# Designing a minibinder against bacterioferritin

Bacterioferritin is a bacterial iron-storage protein whose helical subunits assemble into a hollow shell. The site considered here lay along neighboring helices of one subunit and the loops beside them, where exposed hydrophobic side chains mingled with polar and charged ones.

Target sequence: MKGDKAVLSALNDVLMAELTAINIYYIHFKMQMNWGYEKLAAHSREESMGEMKHADEMIERILFLDGIPNMQKYDTVLVGDDVEAQLKNQYKIELAHVTRLRKHIKTCIDKTDFGTKEILDGILEDTEESVDWLETQFNRIKDIGIQNYLAENMSKDN

Starting binder, 85 residues: MSKKMQFKVQLVIAIVFLMSGNVGEDGFFEKFSKYVDIAQEIDENDKEKQIELYELLYEEVKDKDSKRAKVAKKIIKEQIEKLKQ

Modelled complex:
């Protein structure tokens, strides 16, 4: 089915962000595993897998609309050198993605592409859940300090 | 390999696996992680080993004829061509 040009551009912009996020969460997962923060690493792994699912949905929709996935564009890499920097960088990425998704959902409404809107609504919900999780982590760090937070996120057999 | 180069290679690996259509299969993430680990051991100046990595990735999609697989094959060939320059 031939898709609207503005909708295809929006889907490719979301795809670029999803591809970037896959790798940032994957790198954070590997660093956290290396540092022994296995509970935190498990969460980062799940986030990377979730972004892969979102990228897959974008690719599938772009192809259905007779578009071409833009696989050569990616955003700035914000890898954190410690857990607090990693969480802050993830928060920046997730908040920017909320703004991105809201803008592109409006484009889908304006172009009467409600099938694409439904897909982006689901991604927005997942993105907002990630924002909520990160804000919970910042509140925990504020309440118990970074050292106790890190200890809590080591192996569950600890 | 530099963090910038590592990120670029990981992005290509992610794209190839997404375009293979294997996202929901058992062991998908482990296989993706295995290729990332191979890439991390390659010297960023060793173009011959980098080409070998992309040839291994090509084997993952070689026998697939889907629209996704055709895009993955093209991306891999472009990376190999850039390395041969």
């Amino acid at each position: 089915m031939k898709g609207d040009k503005a909708v295809l551009s929006a889907l490719n912009d979301v795809l670029m962000a999803e591809l970037t996020a896959i790798n940032i969460y994957y790198i954070h997962f590997k660093m956290q595993m290396n540092w022994g923060y296995e509970k935190l690493a498990a969460h980062s792994r799940e986030e990377s897998m979730g972004e892969m699912k979102h990228a897959d949905e974008m690719i599938e929709r772009i192809l259905f609309l007779d578009g071409i996935p833009n696989m050569q564009k990616y955003d700035t890499v914000l890898v954190g050198d410690d857990v607090e920097a990693q969480l802050k960088n993830q928060y920046k990425i997730e908040l920017a993605h909320v703004t991105r998704l809201r803008k592109h959902i409006k484009t889908c409404i304006d172009k009467t592409d409600f099938g694409t809107k439904e897909i982006l609504d689901g991604i927005l919900e997942d993105t907002e859940e990630s924002v909520d999780w990160l804000e919970t982590q910042f509140n925990r760090i504020k309440d118990i300090g970074i050292q106790n937070y890190l200890a809590e996120n080591m192996s569950k057999d600890n | 390999m530099s963090k910038k180069m590592q990120f670029k290679v990981q992005l290509v690996i992610a794209i190839v696996f997404l375009m293979s259509g294997n996202v929901g299969e058992d062991g998908f993430f482990e296989k993706f992680s295995k290729y990332v680990d191979i890439a991390q051991e390659i010297d960023e100046n060793d173009k011959e080993k980098q080409i070998e990595l992309y040839e291994l990735l090509y084997e993952e999609v070689k026998d697939k004829d889907s629209k996704r697989a055709k895009v993955a094959k093209k991306i891999i060939k472009e990376q190999i061509e850039k390395l041969k320059q």

At the outset, the binder's helix 1 ran across target L19, T20, N23, I59, M71 and Y74. Its helix 2 covered target Y26, M49 and M52, and helix 4 reached target D56 and L63. All structures were modelled, and computation rather than experiment decided whether an edit strengthened, weakened or maintained binding.

Each mutant was made from the best design so far, called the reference, and compared with it. All edits refer to binder positions.

## Charged side chains around the site

K8E+D26E left predicted binding essentially unchanged, so the starting design remained the reference. Binder K8 had lacked a stable partner, whereas E8 lay against target Y74 and hydrogen-bonded to it. Position 26 made no lasting contact with either acid. A new hydrogen bond need not bring a net gain, perhaps because exposed polar groups already bond well with water.

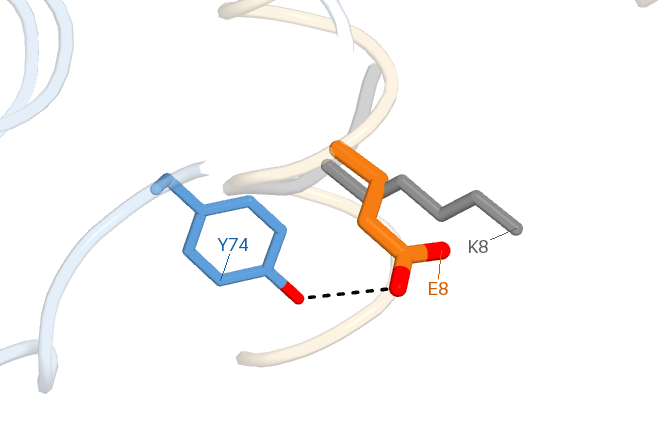
The K8E edit beside target Y74, with the old side chain in gray, the new one in orange and the target in blue. Each close-up shows one of several predicted models, with close polar atoms joined by dashes; the text counts only contacts that most of the models share.

R68H probably reduced predicted binding and was not kept. In binder helix 4, arginine had formed a salt bridge with target D56 while resting against I59 and L63. Histidine retained only L63. Being shorter and mostly neutral, it seemed unable to provide arginine's combination of reach and charge.

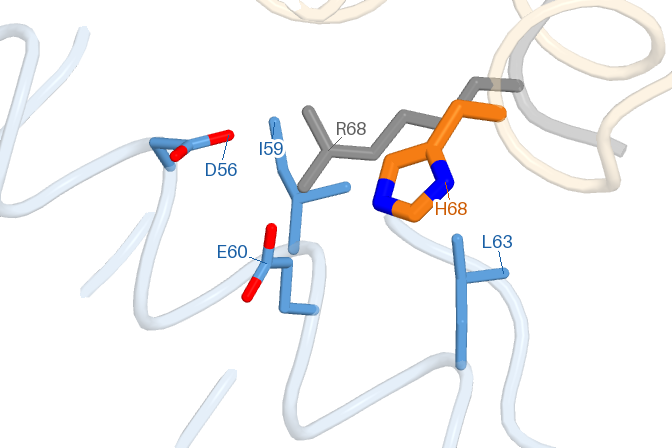
Binder R68H with target D56, I59, E60 and L63.

## Helix 1, helix 2 and the loop between them

With Q10M+G24D, predicted binding improved, and this mutant became the reference. Binder Q10 had only grazed target N23, Y26 and I27. M10 settled against N23 and I27, with a backbone hydrogen bond to N23. In the loop, D24 brushed target K53, where glycine had had no partner. Binder F7, M19 and V23 also gained contacts with target I24, P69 and K53, respectively. Methionine's flexible, nonpolar chain plausibly suited I27, although either edit could have contributed.

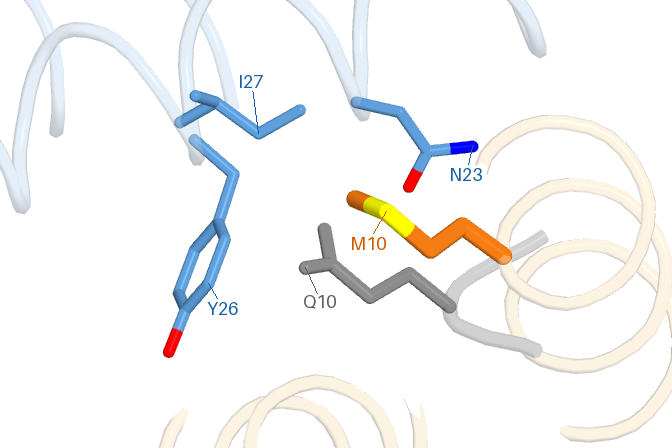
Binder Q10M with target N23, Y26 and I27.

A14I+F29M reduced predicted binding and was discarded. In helix 1, I14 pressed against target I22 and N23, where alanine had only skimmed L19 and N23. In helix 2, M29 kept the old ring's contacts with target Y26, R45, M49 and M52 but lost the target's own F29. Binder F7 also left target I24. Crowding at position 14 was one possible cause, but the edits were not separated.

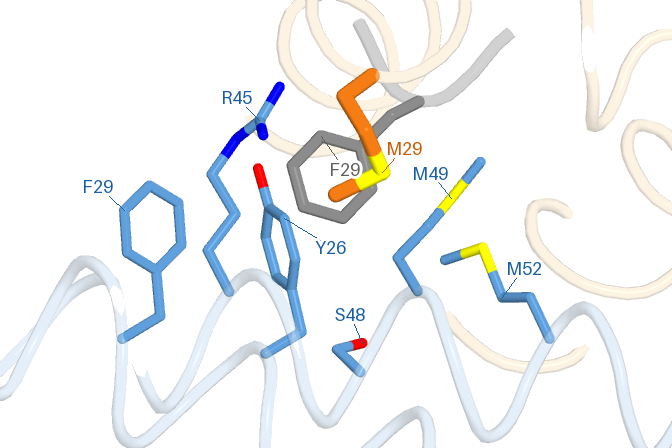
Binder F29M with target Y26, F29, R45, S48, M49 and M52.

Predicted binding also fell with F28M+E30D, leaving the reference in place. Binder F28 had leaned on target M52, and E30 had formed a salt bridge with target R45. Neither replacement held a partner. Methionine lacks the ring's broad face and aspartate is a carbon shorter than glutamate, so either may have fallen short of the surface.

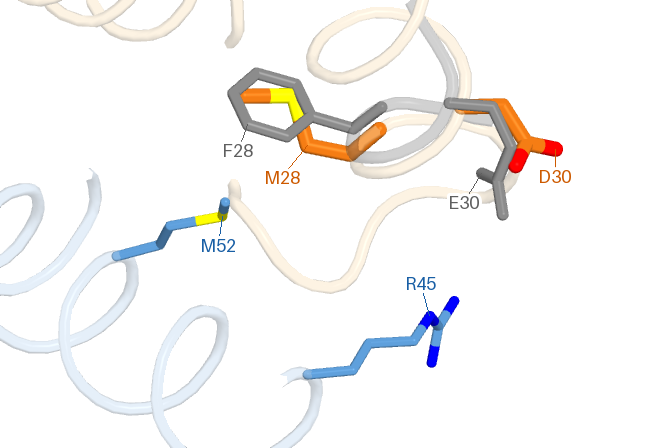
Binder F28M and E30D with target R45 and M52.

D24P lowered predicted binding and was dropped. The loop exchanged its faint contact with target K53 for a proline contact with M49. The binder shifted, and its F7 came away from target T20, N23 and I24. Proline restricts the backbone, so a reshaped loop may have displaced helix 1.

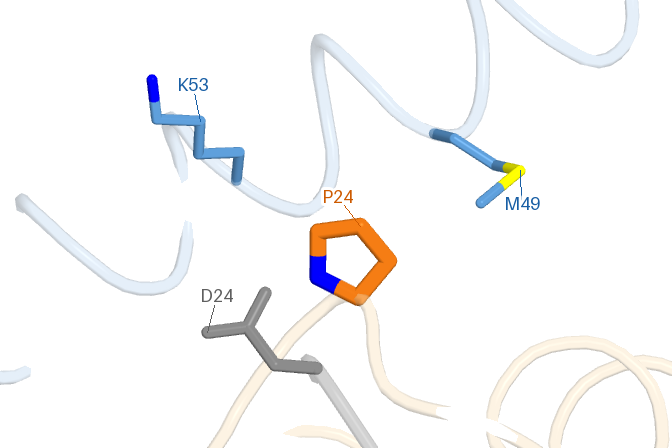
Binder D24P with target M49 and K53.

For M10Q+D24N, predicted binding was reduced, and the reference stood. Binder position 10 left target N23 and I27 for Y74, with which Q10 made a backbone hydrogen bond. The neutral N24 lost the light touch on target K53. The binder again moved, separating its F7 from target T20, N23 and I24. This supported the M10 and D24 pairing without showing which mattered more.

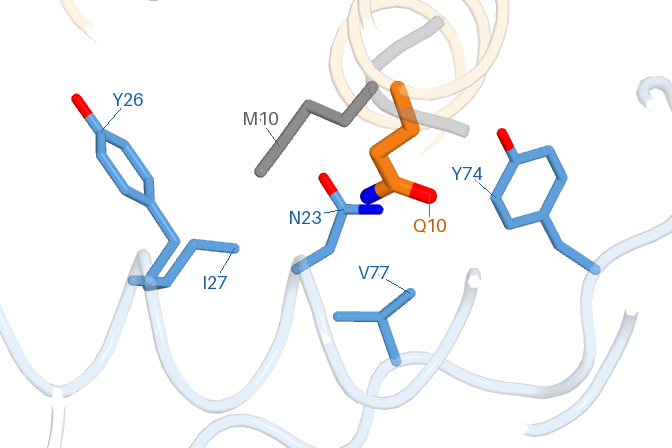
Binder M10Q with target N23, Y26, I27, Y74 and V77.

K4M+V36A gave reduced predicted binding and was set aside. Binder K4 had grazed target T76, while M4 found no partner. In helix 2, A36 still touched target Y26, as valine had, and farther away binder K67 lost target L63. Alanine may have covered the tyrosine less fully, but these small differences did not clearly explain the result.

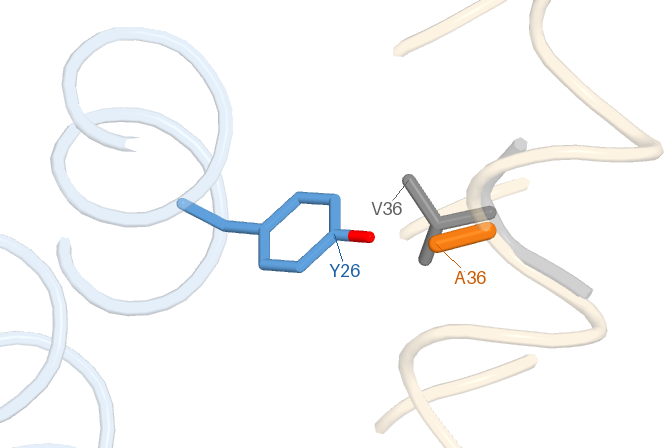
Binder V36A with target Y26.

## The hydrophobic surface from target Y26 to M71

I15L improved predicted binding and was carried into the reference. In the middle of binder helix 1, isoleucine had contacted target L19 and M71. Leucine kept both and added I59 and P69. These side chains are isomers, but leucine branches farther from the backbone, which probably let it fill this nonpolar patch more completely. As a lone edit, it could take the credit.

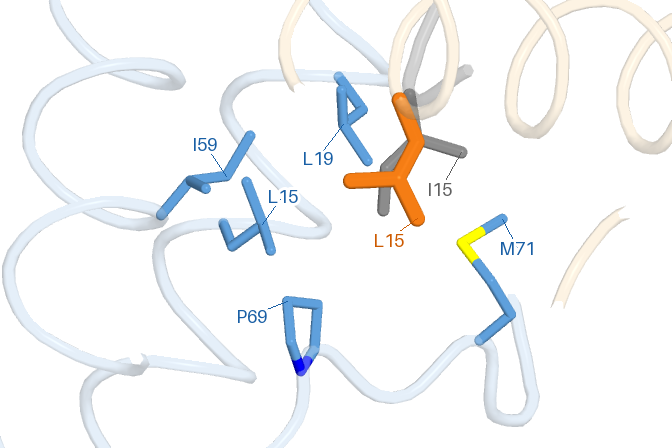
Binder I15L with target L15, L19, I59, P69 and M71.

L15A+F32L sharply reduced predicted binding and was rejected. Binder A15 retained only target M71, giving up L19, I59 and P69. In helix 2, L32 kept target M52 but lost the phenylalanine's contacts with I22 and Y26. The binder shifted as well. Shrinking side chains on both helices likely left hydrophobic surface poorly filled, though the share of each edit was unknown.

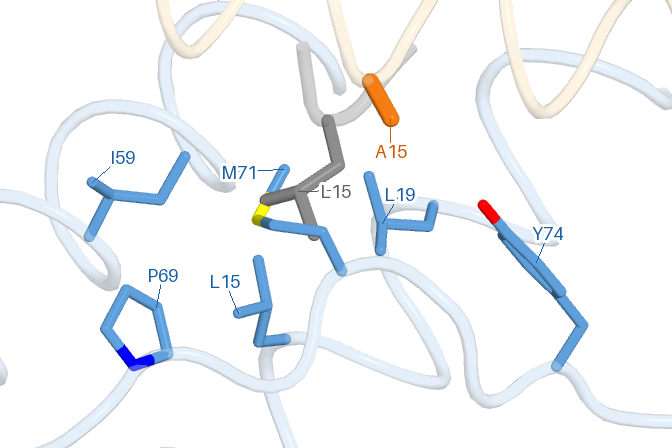
Binder L15A with target L15, L19, I59, P69, M71 and Y74.

A large drop in predicted binding followed F28M+F29L, which was not retained. Binder M28 still reached target M52, as phenylalanine had. L29 kept target Y26, R45 and M49 but lost F29 and M52. In helix 1, binder L11 also parted from target M16 and M71. Removing adjacent rings together may have loosened the seating of helix 2, but neither edit could be blamed individually.

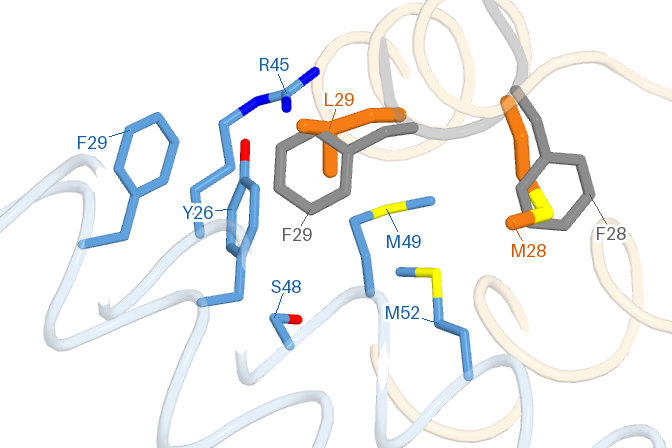
Binder F29L and F28M with target Y26, F29, R45, S48, M49 and M52.

K3F+M19R weakened predicted binding, so the reference stayed. Binder F3 reached target V77, where lysine had by then had no stable contact. At the other end of helix 1, M19 had rested on target I59 and P69, whereas R19 merely brushed D56. The binder moved, and its M10 lost target I27. A charged group was plausibly a poor substitute on the nonpolar patch, even with an acid nearby.

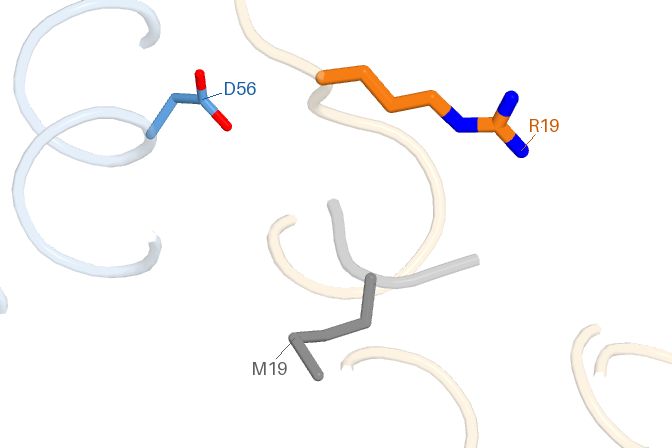
Binder M19R with target D56, the old binder superimposed on the new pose.

V71I reduced predicted binding and went no further. In binder helix 4, valine had lightly touched target L63, I68 and P69, and isoleucine made firmer contact with P69. However, binder F7 lost target T20, and M10 lost both target I27 and its hydrogen bond to N23. The extra methyl group may have levered helix 1 away from its best fit.

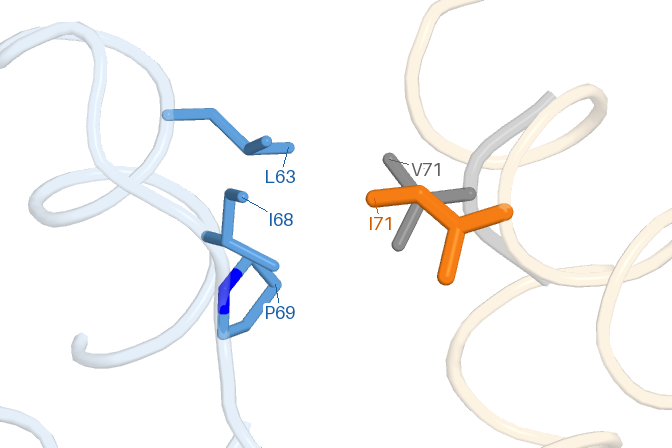
Binder V71I with target L63, I68 and P69.

Predicted binding declined with K8R+A14V, and neither edit was kept. Binder K8, which in this reference lay against target Y74, became an arginine that only skimmed N23 and I27. V14 lost alanine's faint contacts with target L19 and N23. The binder repositioned, and its L11 left target M16 and M71. Both mutants with a branched residue at position 14 had now fared worse, hinting at limited room, though each carried another edit.

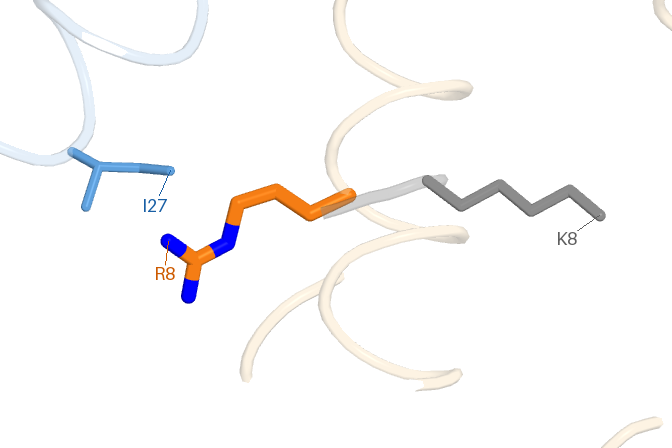
Binder K8R with target I27, the old binder superimposed on the new pose.

## Helix 2 against target Y26 and R45

E30P+V36Y reduced predicted binding and was abandoned. Binder P30 lost the glutamate's salt bridge to target R45, which binder E25 took up instead. Y36 kept valine's contact with target Y26 and added a hydrogen bond to N23, but the binder shifted and its F7 left target T20 and V77. Proline could have distorted helix 2, or the bulky tyrosine could have forced the movement.

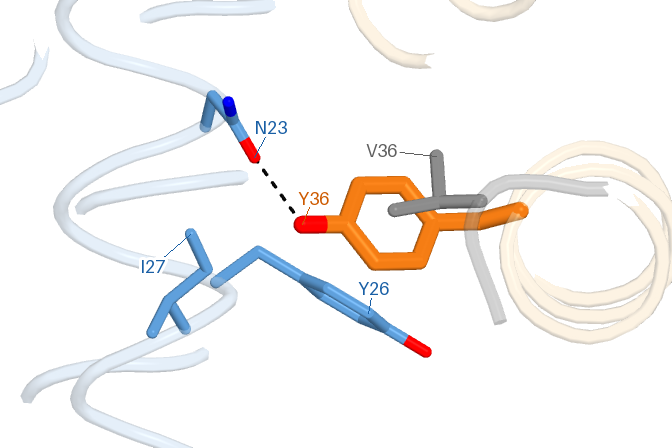
Binder V36Y with target N23, Y26 and I27.

F17L+F29L improved predicted binding and became the reference. Binder position 17, in helix 1, had no stable target contact before or after. L29 again held target Y26, R45 and M49 while giving up F29 and M52. Binder F7 gained target I27 and E25 gained M49 and K53, although binder E30's salt bridge and M10's backbone hydrogen bond disappeared.

The contacts at the edited positions did not explain the gain. F29L had fared badly alongside F28M, so its effect seemed to depend on its companions, perhaps requiring the neighboring ring. F17L might also have helped through the binder's internal packing.

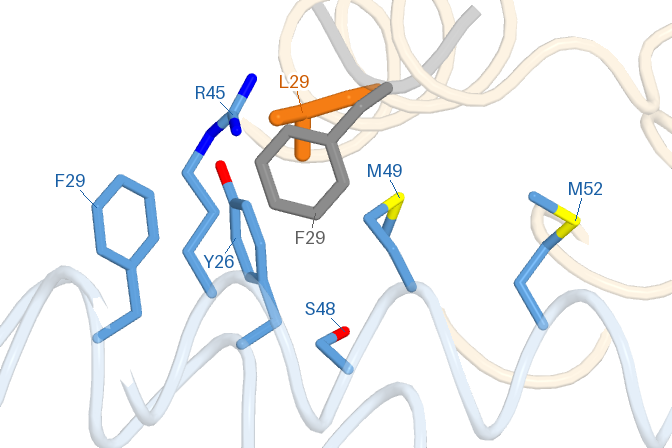
Binder F29L with target Y26, F29, R45, S48, M49 and M52.

With K4I+F32I, predicted binding was reduced, and the reference was retained. Binder I4 lost the lysine's slight contact with target Y74. F32 had spanned target I22 and Y26, but I32 reached only Y26. The binder shifted, taking its F7 off target T20, N23 and I24. As with leucine earlier, a smaller side chain at position 32 seemed unable to bridge the surface, although neither replacement was tested alone.

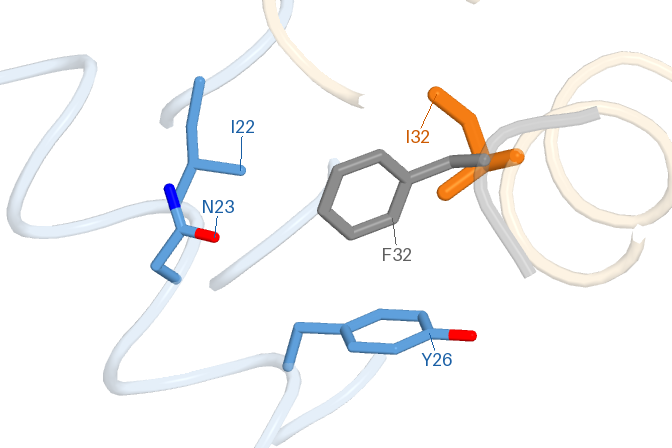
Binder F32I with target I22, N23 and Y26.

## The whole interface

The best design carried Q10M+I15L+F17L+G24D+F29L. Its predicted binding was greatly improved over the start, and its interface was modelled with confidence.

Final binder: MSKKMQFKVMLVIALVLLMSGNVDEDGFLEKFSKYVDIAQEIDENDKEKQIELYELLYEEVKDKDSKRAKVAKKIIKEQIEKLKQ

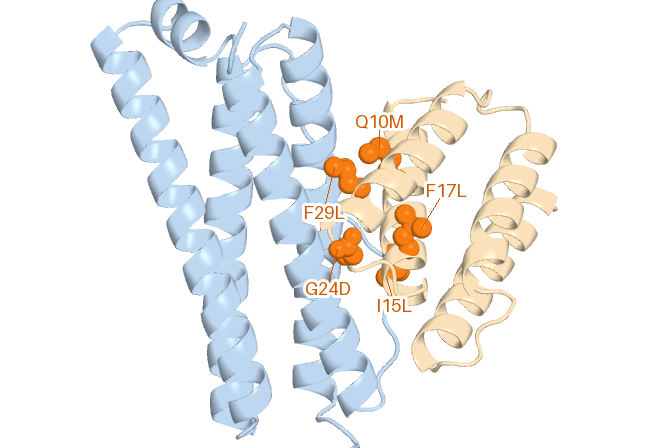
The final complex, with the target in pale blue, the binder in pale orange and side chains that differ from the start as orange spheres.

The predictions favored a continuous hydrophobic face on binder helix 1. The clearest preference was leucine at position 15, against target L19, I59 and M71. It was accompanied by M10 on target N23 and I27, and M19 on target I59 and P69. Binder F7, L11 and L18 completed this face but were never edited. Loss of F7's contacts around target T20 recurred among the poorer mutants.

On helix 2, the favored designs kept aromatic rings at binder positions 28 and 32, covering target I22, Y26, M49 and M52, with leucine acceptable at 29 when F28 remained. Charges suited the margins: binder R68 paired with target D56, E25 with target K53, and D26 with target R45. Aspartate was also preferred to proline in the binder's loop at position 24.

The predictions argued against proline at binder position 24 and extra bulk at 71. Less directly, because the edits came in pairs, they discouraged shrinking 15, 28 or 32, enlarging 14, placing a charge at 19 or putting proline in helix 2. Above all, they favored side chains that filled the target's hydrophobic surface while leaving helix 1 seated.